Reshaping a designed minibinder on a charged, glycine-rich enzyme surface

The target is 2-C-methyl-D-erythritol 2,4-cyclodiphosphate synthase from Actinomycetota, an enzyme of isoprenoid precursor biosynthesis. The binder is a 91-residue helical minibinder.

Target sequence: MRVGLGVDAHRLEPGVPLVLGLIAFEHPTGLAGHSDGDVVAHAVCDALLAASGGPDIGVLFPSGADEWKGVTGAAMITHVLEWMAGEGAEPVNVHAVIVCESPRIGPHRDAMQEALTRALGAPVSVHATTTDQMGFTGRGEGISCQAVALVEMGG
Starting binder sequence: MSERERRKERRRRVFRAARRAMDLLFDEAEGLGPEEAERYINAAFAIRRYAFRKANRSGYLEGVIRALEEIAERNPKRREAAEKFIRELRE

In silico complex, binder last:
């Protein structure tokens, strides 16, 4: 079995829809990017690729490629899983920690875990924390996520 | 294309088919109570394990086929897709 760590952070911008862990939030700011900005899904993808000995996320989802413009976190996870299946790499579980001042994650944690678990086809657990108002997440400038994936390599 | 690359592409094709069947099972489960939904959710996880070459060891495939047959019987809009996936799994 192999472990991988993924870390991602995105800037919050006014008027952008917010998606975290495949859950849409009603929030005045959202995470910008070429995808839907789902920092949780991105960190999960990075962790899975790292554990599988795969390329970084930017190789699978080139920022200049029109086919990935606006891609959802769920679609990204599916594409990473497809790549992993080709390599004989199977996800065992994932744990993700969201560093987020606002919105509150707690009320949505169970739904987020269920959505990510369904997308992965393996258990995903989610914790959330703040930084006691320190740093870019504490100032509400962005949201970050760290994910750890366990992967079993087959033959 | 090398034999190694052909094998990877075959695995990816199996995974894509499995993903579609999993989504169909998850969709049917959303409208059900906890006990009834559990069967479809368990079948969806069995399909995923089959796609990664580990599902064949415990009869997961039989339970998956049974769940897909129920969907084909209950839901005319999804019947053709469910029957297609049953054929693919039996190959």
């Amino acid at each position: 079995m192999r472990v991988g760590l993924g870390v991602d952070a995105h800037r919050l911008e006014p008027g952008v829809p917010l998606v975290l862990g495949l859950i849409a939030f009603e929030h005045p700011t959202g995470l910008a990017g070429h995808s839907d900005g789902d920092v949780v899904a991105h960190a999960v993808c990075d962790a899975l690729l790292a554990a599988s000995g795969g390329p970084d996320i930017g190789v699978l989802f080139p920022s200049g490629a029109d086919e990935w413009k606006g891609v959802t976190g769920a679609a990204m996870i599916t594409h990473v899983l497809e790549w992993m299946a080709g390599e004989g790499a199977e996800p065992v579980n994932v744990h993700a920690v969201i560093v987020c001042e606002s919105p509150r994650i707690g009320p949505h944690r169970d739904a987020m875990q269920e959505a990510l678990t369904r997308a992965l086809g393996a258990p995903v657990s989610v914790h959330a924390t703040t930084t006691d108002q320190m740093g870019f997440t504490g100032r509400g400038e962005g949201i970050s996520c760290q994910a750890v994936a366990l992967v079993e390599m087959g033959g | 294309m090398s034999e190694r690359e052909r094998r990877k592409e075959r695995r990816r094709r199996v995974f894509r088919a499995a993903r579609r069947a999993m989504d169909l099972l998850f969709d049917e489960a959303e409208g059900l109570g906890p006990e009834e939904a559990e069967r479809y959710i368990n079948a969806a996880f069995a399909i995923r394990r089959y796609a990664f070459r580990k599902a064949n060891r415990s009869g997961y495939l039989e339970g998956v086929i049974r769940a897909l047959e129920e969907i084909a019987e209950r839901n005319p809009k999804r019947r053709e897709a469910a029957e297609k996936f049953i054929r693919e799994l039996r190959e």

The site poses a mixed chemical problem. One target helix presents acidic E82 and E87 around a small greasy patch, L81 and A85. Nearby E90 adds more negative charge, while target R118 is positive. Between them lie glycines (G86, G88, G121) that offer little side chain to grip, but do expose backbone. The starting binder met this surface with two helices. On helix 1, K8, R12 and R16 paired with the target's acids, F15 covered L81 and A85, and F26 lay against R118, with E30 in the following loop pairing with that arginine. On helix 2, F45, R48, R49 and F52 covered the region around E90 and G121. Every structure here is a model, and every binding effect described is a computed prediction, not a measurement.

In each step, mutations were tried on the reference, meaning the best design so far.

Step 1. The mutations were R to I at position 16, on helix 1, and K to H at position 54, in the loop after helix 2. In the reference, R16 lay along target E82 and formed a salt bridge with it, while K54 had no lasting contact with the target. The double mutant was a poorer predicted binder, and the model no longer placed it reliably. Isoleucine has no charge to pair with E82, which may account for some of the loss, though H54 cannot be ruled out. The reference stayed as it was.

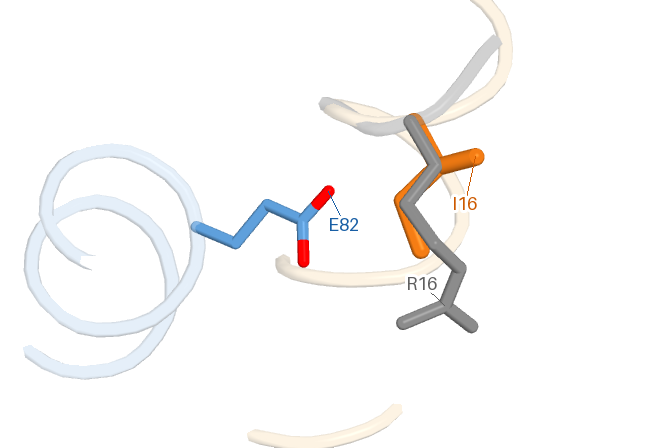
R to I at position 16 of the binder, near target E82, with the old side chain in gray, the new one in orange and the target in blue. Each close-up shows one of several predicted models, with close polar atoms joined by dashes; the text goes by what most predictions agree on, which may be fewer bonds.

Step 2. G became P at position 33, in the loop between helices 1 and 2, and Y became D at position 60, on helix 3. Neither original residue touched the target. The pair was superior by the score, a plain predicted gain, and became the new reference. The new residues did not reach the target either, but contacts shifted elsewhere: binder D23 and D27 now formed salt bridges with target R118, and M22 met G121. In exchange, R12 lost its salt bridge with E87, and F52 let go of A85 and P91. The extra negative charge facing R118 probably helped. Which mutation prompted the shift cannot be told.

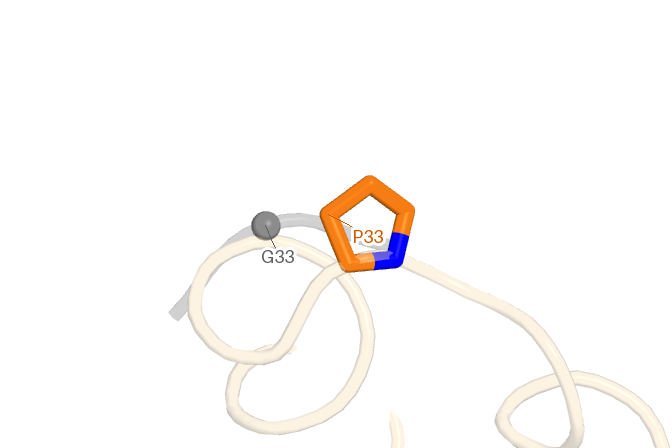
G to P at position 33, with the old binder laid onto the new pose; no target residue is close enough to be drawn.

Step 3. A single mutation, F to A at position 52 on helix 2, cut back a large aromatic ring that lay against target G88, A89 and E90. The predicted binding was about level with the reference, which was kept. A52 still touched E90 but gave up G88 and A89. The ring's additional contacts therefore seem to have been worth little in the model.

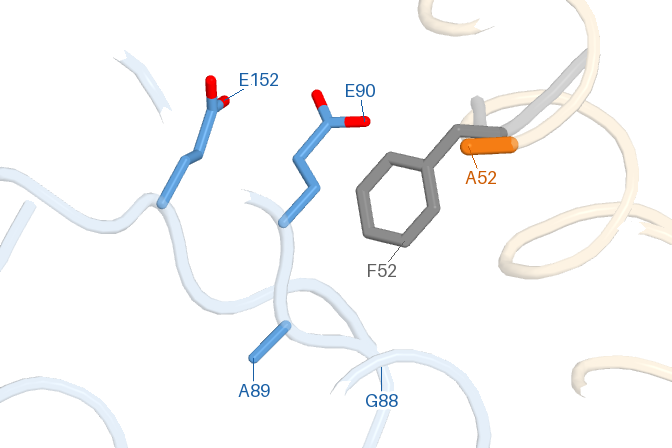
F to A at position 52, shown with target G88, A89, E90 and E152.

Step 4. The same F to A at position 52 came with D to P at position 23 on helix 1 and N to E at position 56 in the loop after helix 2. D23 had a salt bridge with target R118, F52 covered G88, A89 and E90, and N56 only grazed G88, G154 and G155. This was a large predicted loss, with no dependable placement of the binder, so the reference stood. Since F to A alone had been nearly neutral, suspicion falls on the other two mutations. Proline fits poorly within a helix and carries no charge for R118, a likely but unisolated cause.

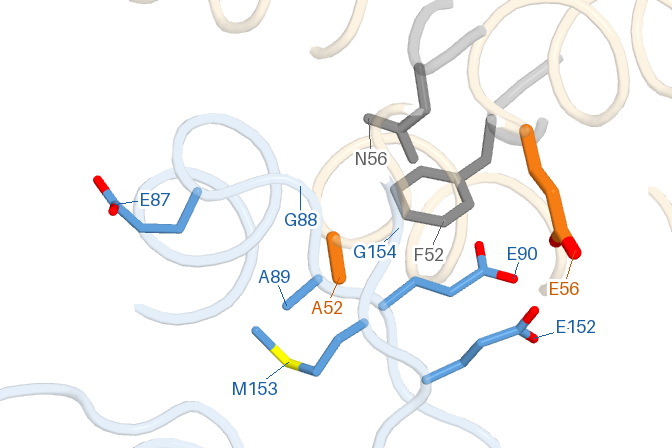
F to A at position 52 and N to E at position 56, laid onto the earlier design's pose, with target E87, G88, A89, E90, E152, M153 and G154.

Step 5. Here R became K at position 11 on helix 1, and F became W at position 52. R11 rested against target A85, G86 and G88 and hydrogen-bonded to the backbone of G86 and G155; F52 covered G88, A89 and E90. The modelled interaction got weaker, and the reference was retained. W52 kept all the contacts of F52 and added a hydrogen bond to E90, but K11 touched only G86. Lysine keeps the positive charge but lacks arginine's broad, flat end group, so the loss may lie mainly at position 11.

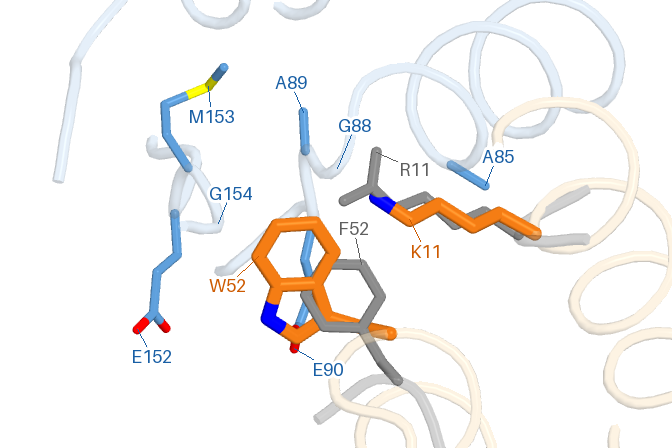
R to K at position 11 and F to W at position 52, with target A85, G88, A89, E90, E152, M153 and G154.

Step 6. The mutations were F to M at position 15 on helix 1 and I to Q at position 47 on helix 2. F15 covered target L81, E82 and A85, while I47 made no lasting target contact. The result was far inferior by the score, without a trustworthy pose, and the reference was unchanged. With no reliable contacts to read, the cause stays open, and the two mutations cannot be separated.

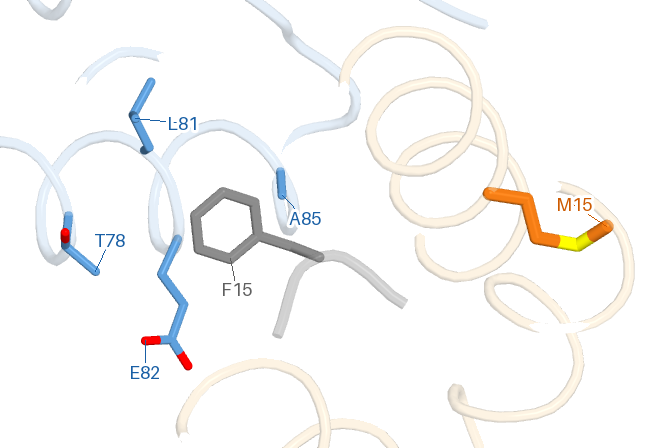
F to M at position 15, laid onto the earlier design's pose, with target T78, L81, E82 and A85.

Step 7. F became H at position 26 on helix 1, and E became K at position 30 in the loop that follows. Both originals faced target R118, F26 by contact and E30 by a salt bridge. The double mutant was a much poorer predicted binder and was set aside. H26 still touched R118 and hydrogen-bonded to it, but K30 made no lasting contact, and D23 lost its salt bridge with R118. A positive lysine near a positive arginine is the likeliest problem, although F to H was not tested separately. New contacts from R12 to E87 and from F52 to L81 and P91 did not make up the difference.

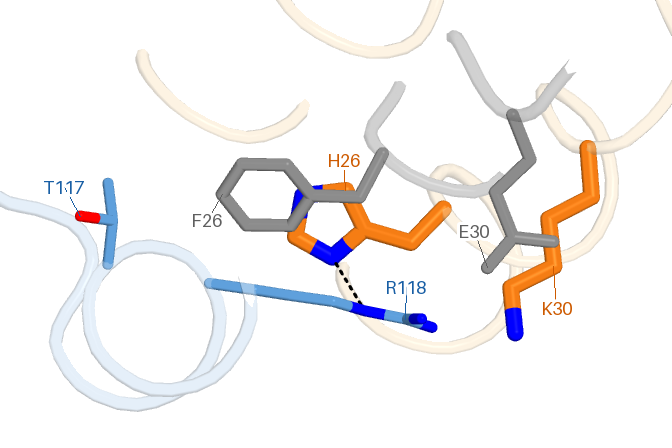
F to H at position 26 and E to K at position 30, with target T117 and R118.

Step 8. F to M at position 15 returned, now with K to R at position 84 on helix 4. F15 still covered L81, E82 and A85; K84 had no lasting contact with the target. A predicted loss followed, so the reference remained. M15 kept A85 but no longer touched L81 or E82, and R84 did not reach the target. The thinner contact at position 15 fits the result.

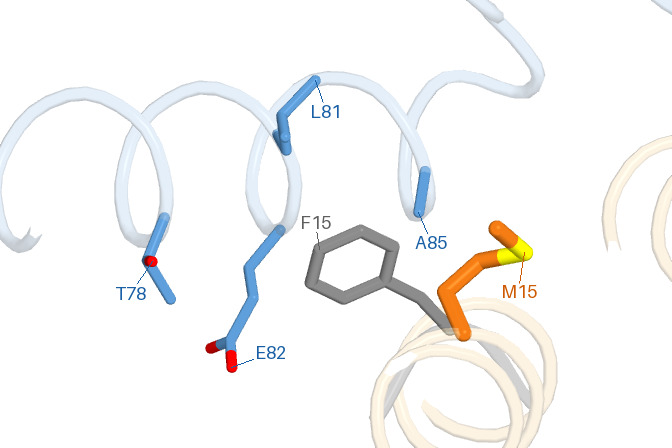
F to M at position 15, with target T78, L81, E82 and A85.

Step 9. Three mutations came together: Y to F at position 40 on helix 2, F to A at position 52, and K to G at position 54. F52 covered G88, A89 and E90, while Y40 and K54 made no lasting target contact. The triple mutant was a better predicted binder and became the new reference. A52 held on to E90 alone, F40 and G54 stayed clear of the target, and M22 lost G121. These contacts do not explain the gain. Because F to A alone had been about neutral, the benefit must involve Y to F, K to G or the combination.

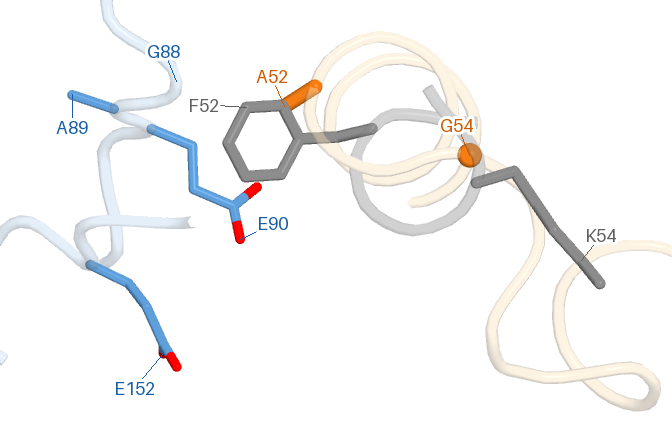
F to A at position 52 and K to G at position 54, with target G88, A89, E90 and E152.

Step 10. F to M at position 15 was tried in this new background, together with G to E at position 59 on helix 3. F15 covered L81, E82 and A85, and G59 did not touch the target. The modelled interaction got stronger, and the pair was carried forward. This time M15 kept all three contacts of the phenylalanine, and R48 also reached L81. R11 lost its backbone hydrogen bonds to G86 and G155, and R12 left G86. Methionine is flexible and greasy, so it can plausibly serve this patch, but the contacts do not show where the gain arose.

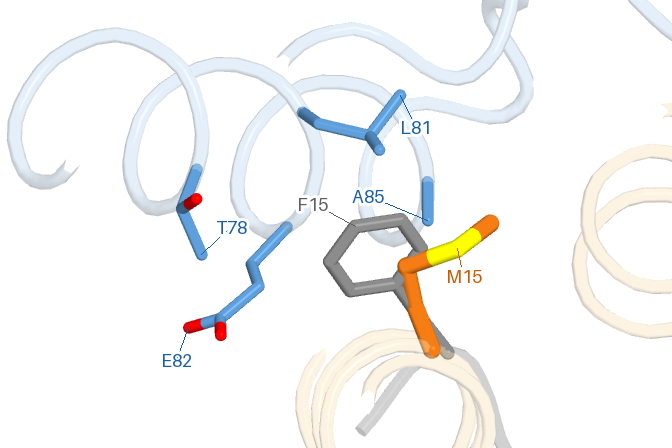
F to M at position 15, with target T78, L81, E82 and A85.

Step 11. R became S at position 11, and F became W at position 26. R11 rested against A85 and G86, and F26 against R118. The variant was inferior by the score, and the reference held. W26 spread over E114, T117 and R118, and E30 regained a salt bridge with R118, yet S11 touched only A85, and both M15 and R48 lost L81. Serine is short and uncharged, so weaker cover around position 11 may have outweighed the wider aromatic contact.

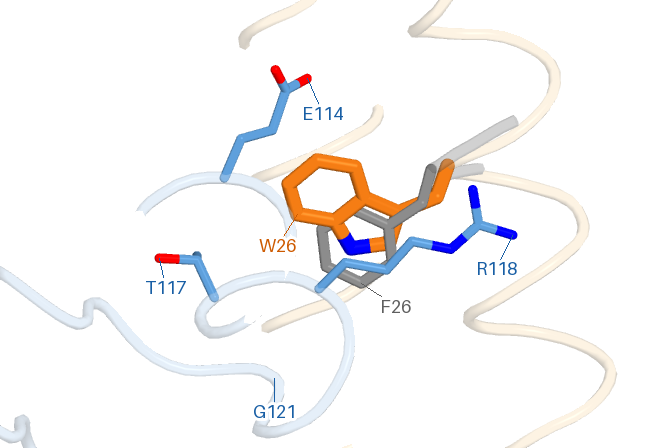
F to W at position 26, with target E114, T117, R118 and G121.

Step 12. M became K at position 15, and R became K at position 53 on helix 2. M15 covered L81, E82 and A85, while R53 lay against E90 and formed a salt bridge with it. A large predicted loss resulted, with no pose worth trusting, and the reference was kept. A charged lysine is a poor match for greasy L81 and A85, even with E82 close by. The share due to position 53 is unknown.

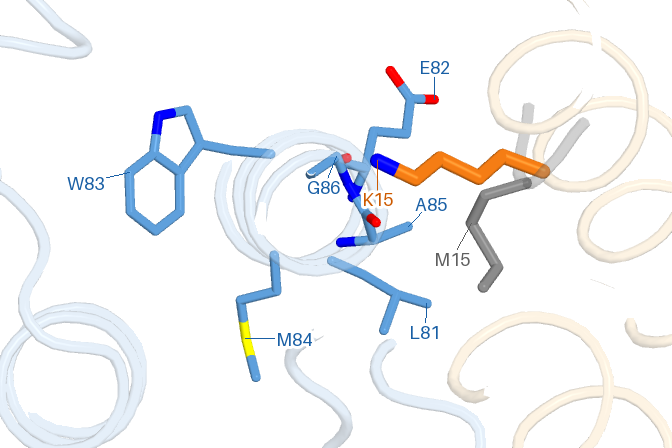
M to K at position 15, laid onto the earlier design's pose, with target L81, E82, W83, M84, A85 and G86.

Step 13. Tyrosine was placed at two positions, replacing F26 and R48. F26 lay against R118. R48 touched L81 and P91, formed a salt bridge with E90, and hydrogen-bonded to the backbone of P91 and G121. The double mutant was a far poorer predicted binder with an unreliable pose, and it was dropped. Tyrosine cannot replace arginine's positive charge opposite E90, a probable but unisolated reason.

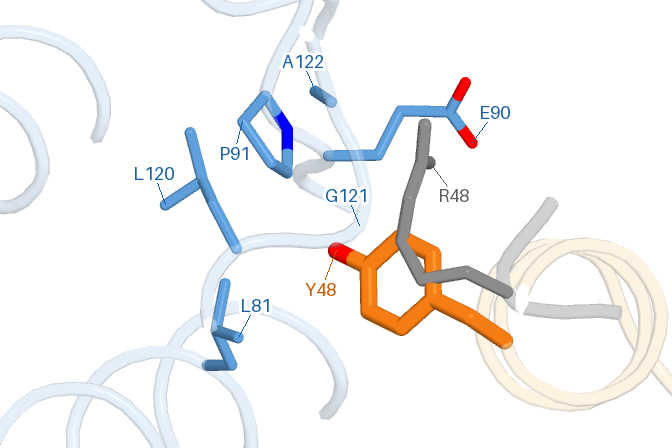
R to Y at position 48, with target L81, E90, P91, L120, G121 and A122.

Step 14. D became E at position 27 on helix 1, and E became G at position 59. D27 had a salt bridge with R118; E59 made no lasting target contact. Predicted binding fell sharply, leaving the reference in place. E27 did not keep the salt bridge, and D23 lost its own, while E30 gained one with R118. Glutamate has the same charge as aspartate but is longer, so reach seems to matter here, though the loss of E59 may also have contributed.

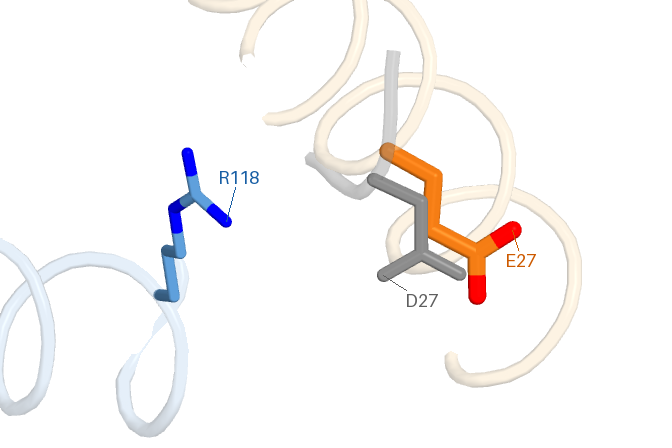
D to E at position 27, with target R118.

Step 15. The only mutation was I to Q at position 47 on helix 2, where the isoleucine made no lasting target contact. It gave a predicted gain and became the reference. Q47 did not touch the target either, so its effect was indirect: R12 met W83, A52 regained E90, and R57 formed a salt bridge with E90. That additional charge pair may have helped. Both mutations that had failed together in step 6 were now present in a different background, a sign that context matters.

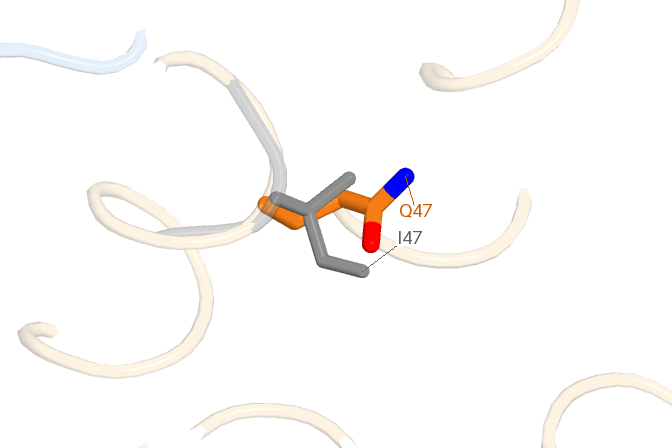
I to Q at position 47; no target residue is close enough to be drawn.

The design from step 15 was the overall best, and far superior to the start by the score. It carried M15, P33, F40, Q47, A52, G54, E59 and D60.

Final binder sequence: MSERERRKERRRRVMRAARRAMDLLFDEAEGLPPEEAERFINAAFAQRRYAARGANRSEDLEGVIRALEEIAERNPKRREAAEKFIRELRE

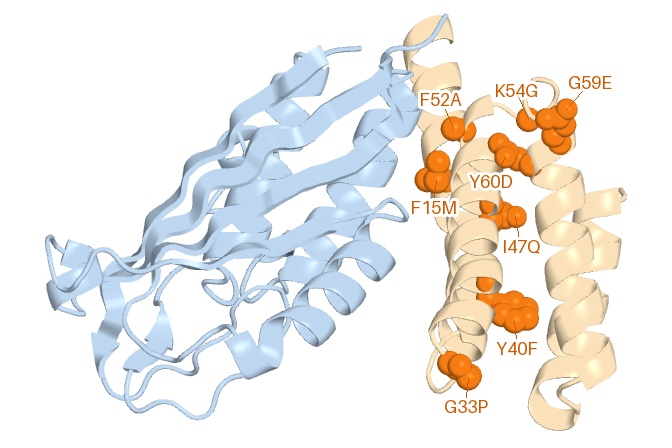
The whole final complex, with the target in pale blue, the binder in pale orange and the side chains that differ from the start as orange spheres.

What this target wants from a binder, as far as the predictions show, is charge placed opposite charge, with a modest greasy contact between. Against E82, E87 and E90, they favor long basic side chains: K8 and R12 for E87, R16 for E82, and R48, R53 and R57 for E90. Replacing R16, R48 or R53 always accompanied a loss, though never in isolation. Position 11 also favors arginine, since both lysine and serine appeared in weaker pairs.

Around R118, the predictions favor acids at 23, 27 and 30, with aspartate preferred at 27. A basic residue at 30 is best avoided, as is proline at 23, with the caution that each was tested alongside other changes. At 26, phenylalanine remains the safest choice: histidine, tryptophan and tyrosine all appeared in losing combinations. F45, never varied, covers T117, G121, A122 and P123.

Position 15 needs a greasy side chain. Phenylalanine served early, methionine worked only in the later background, and lysine should be avoided. Position 52 can be small, since alanine cost little and a larger ring was not needed. Finally, residues away from the interface deserve attention: I to Q at 47 helped by itself without touching the target, and much of the other predicted gain came with mutations that made no direct contact.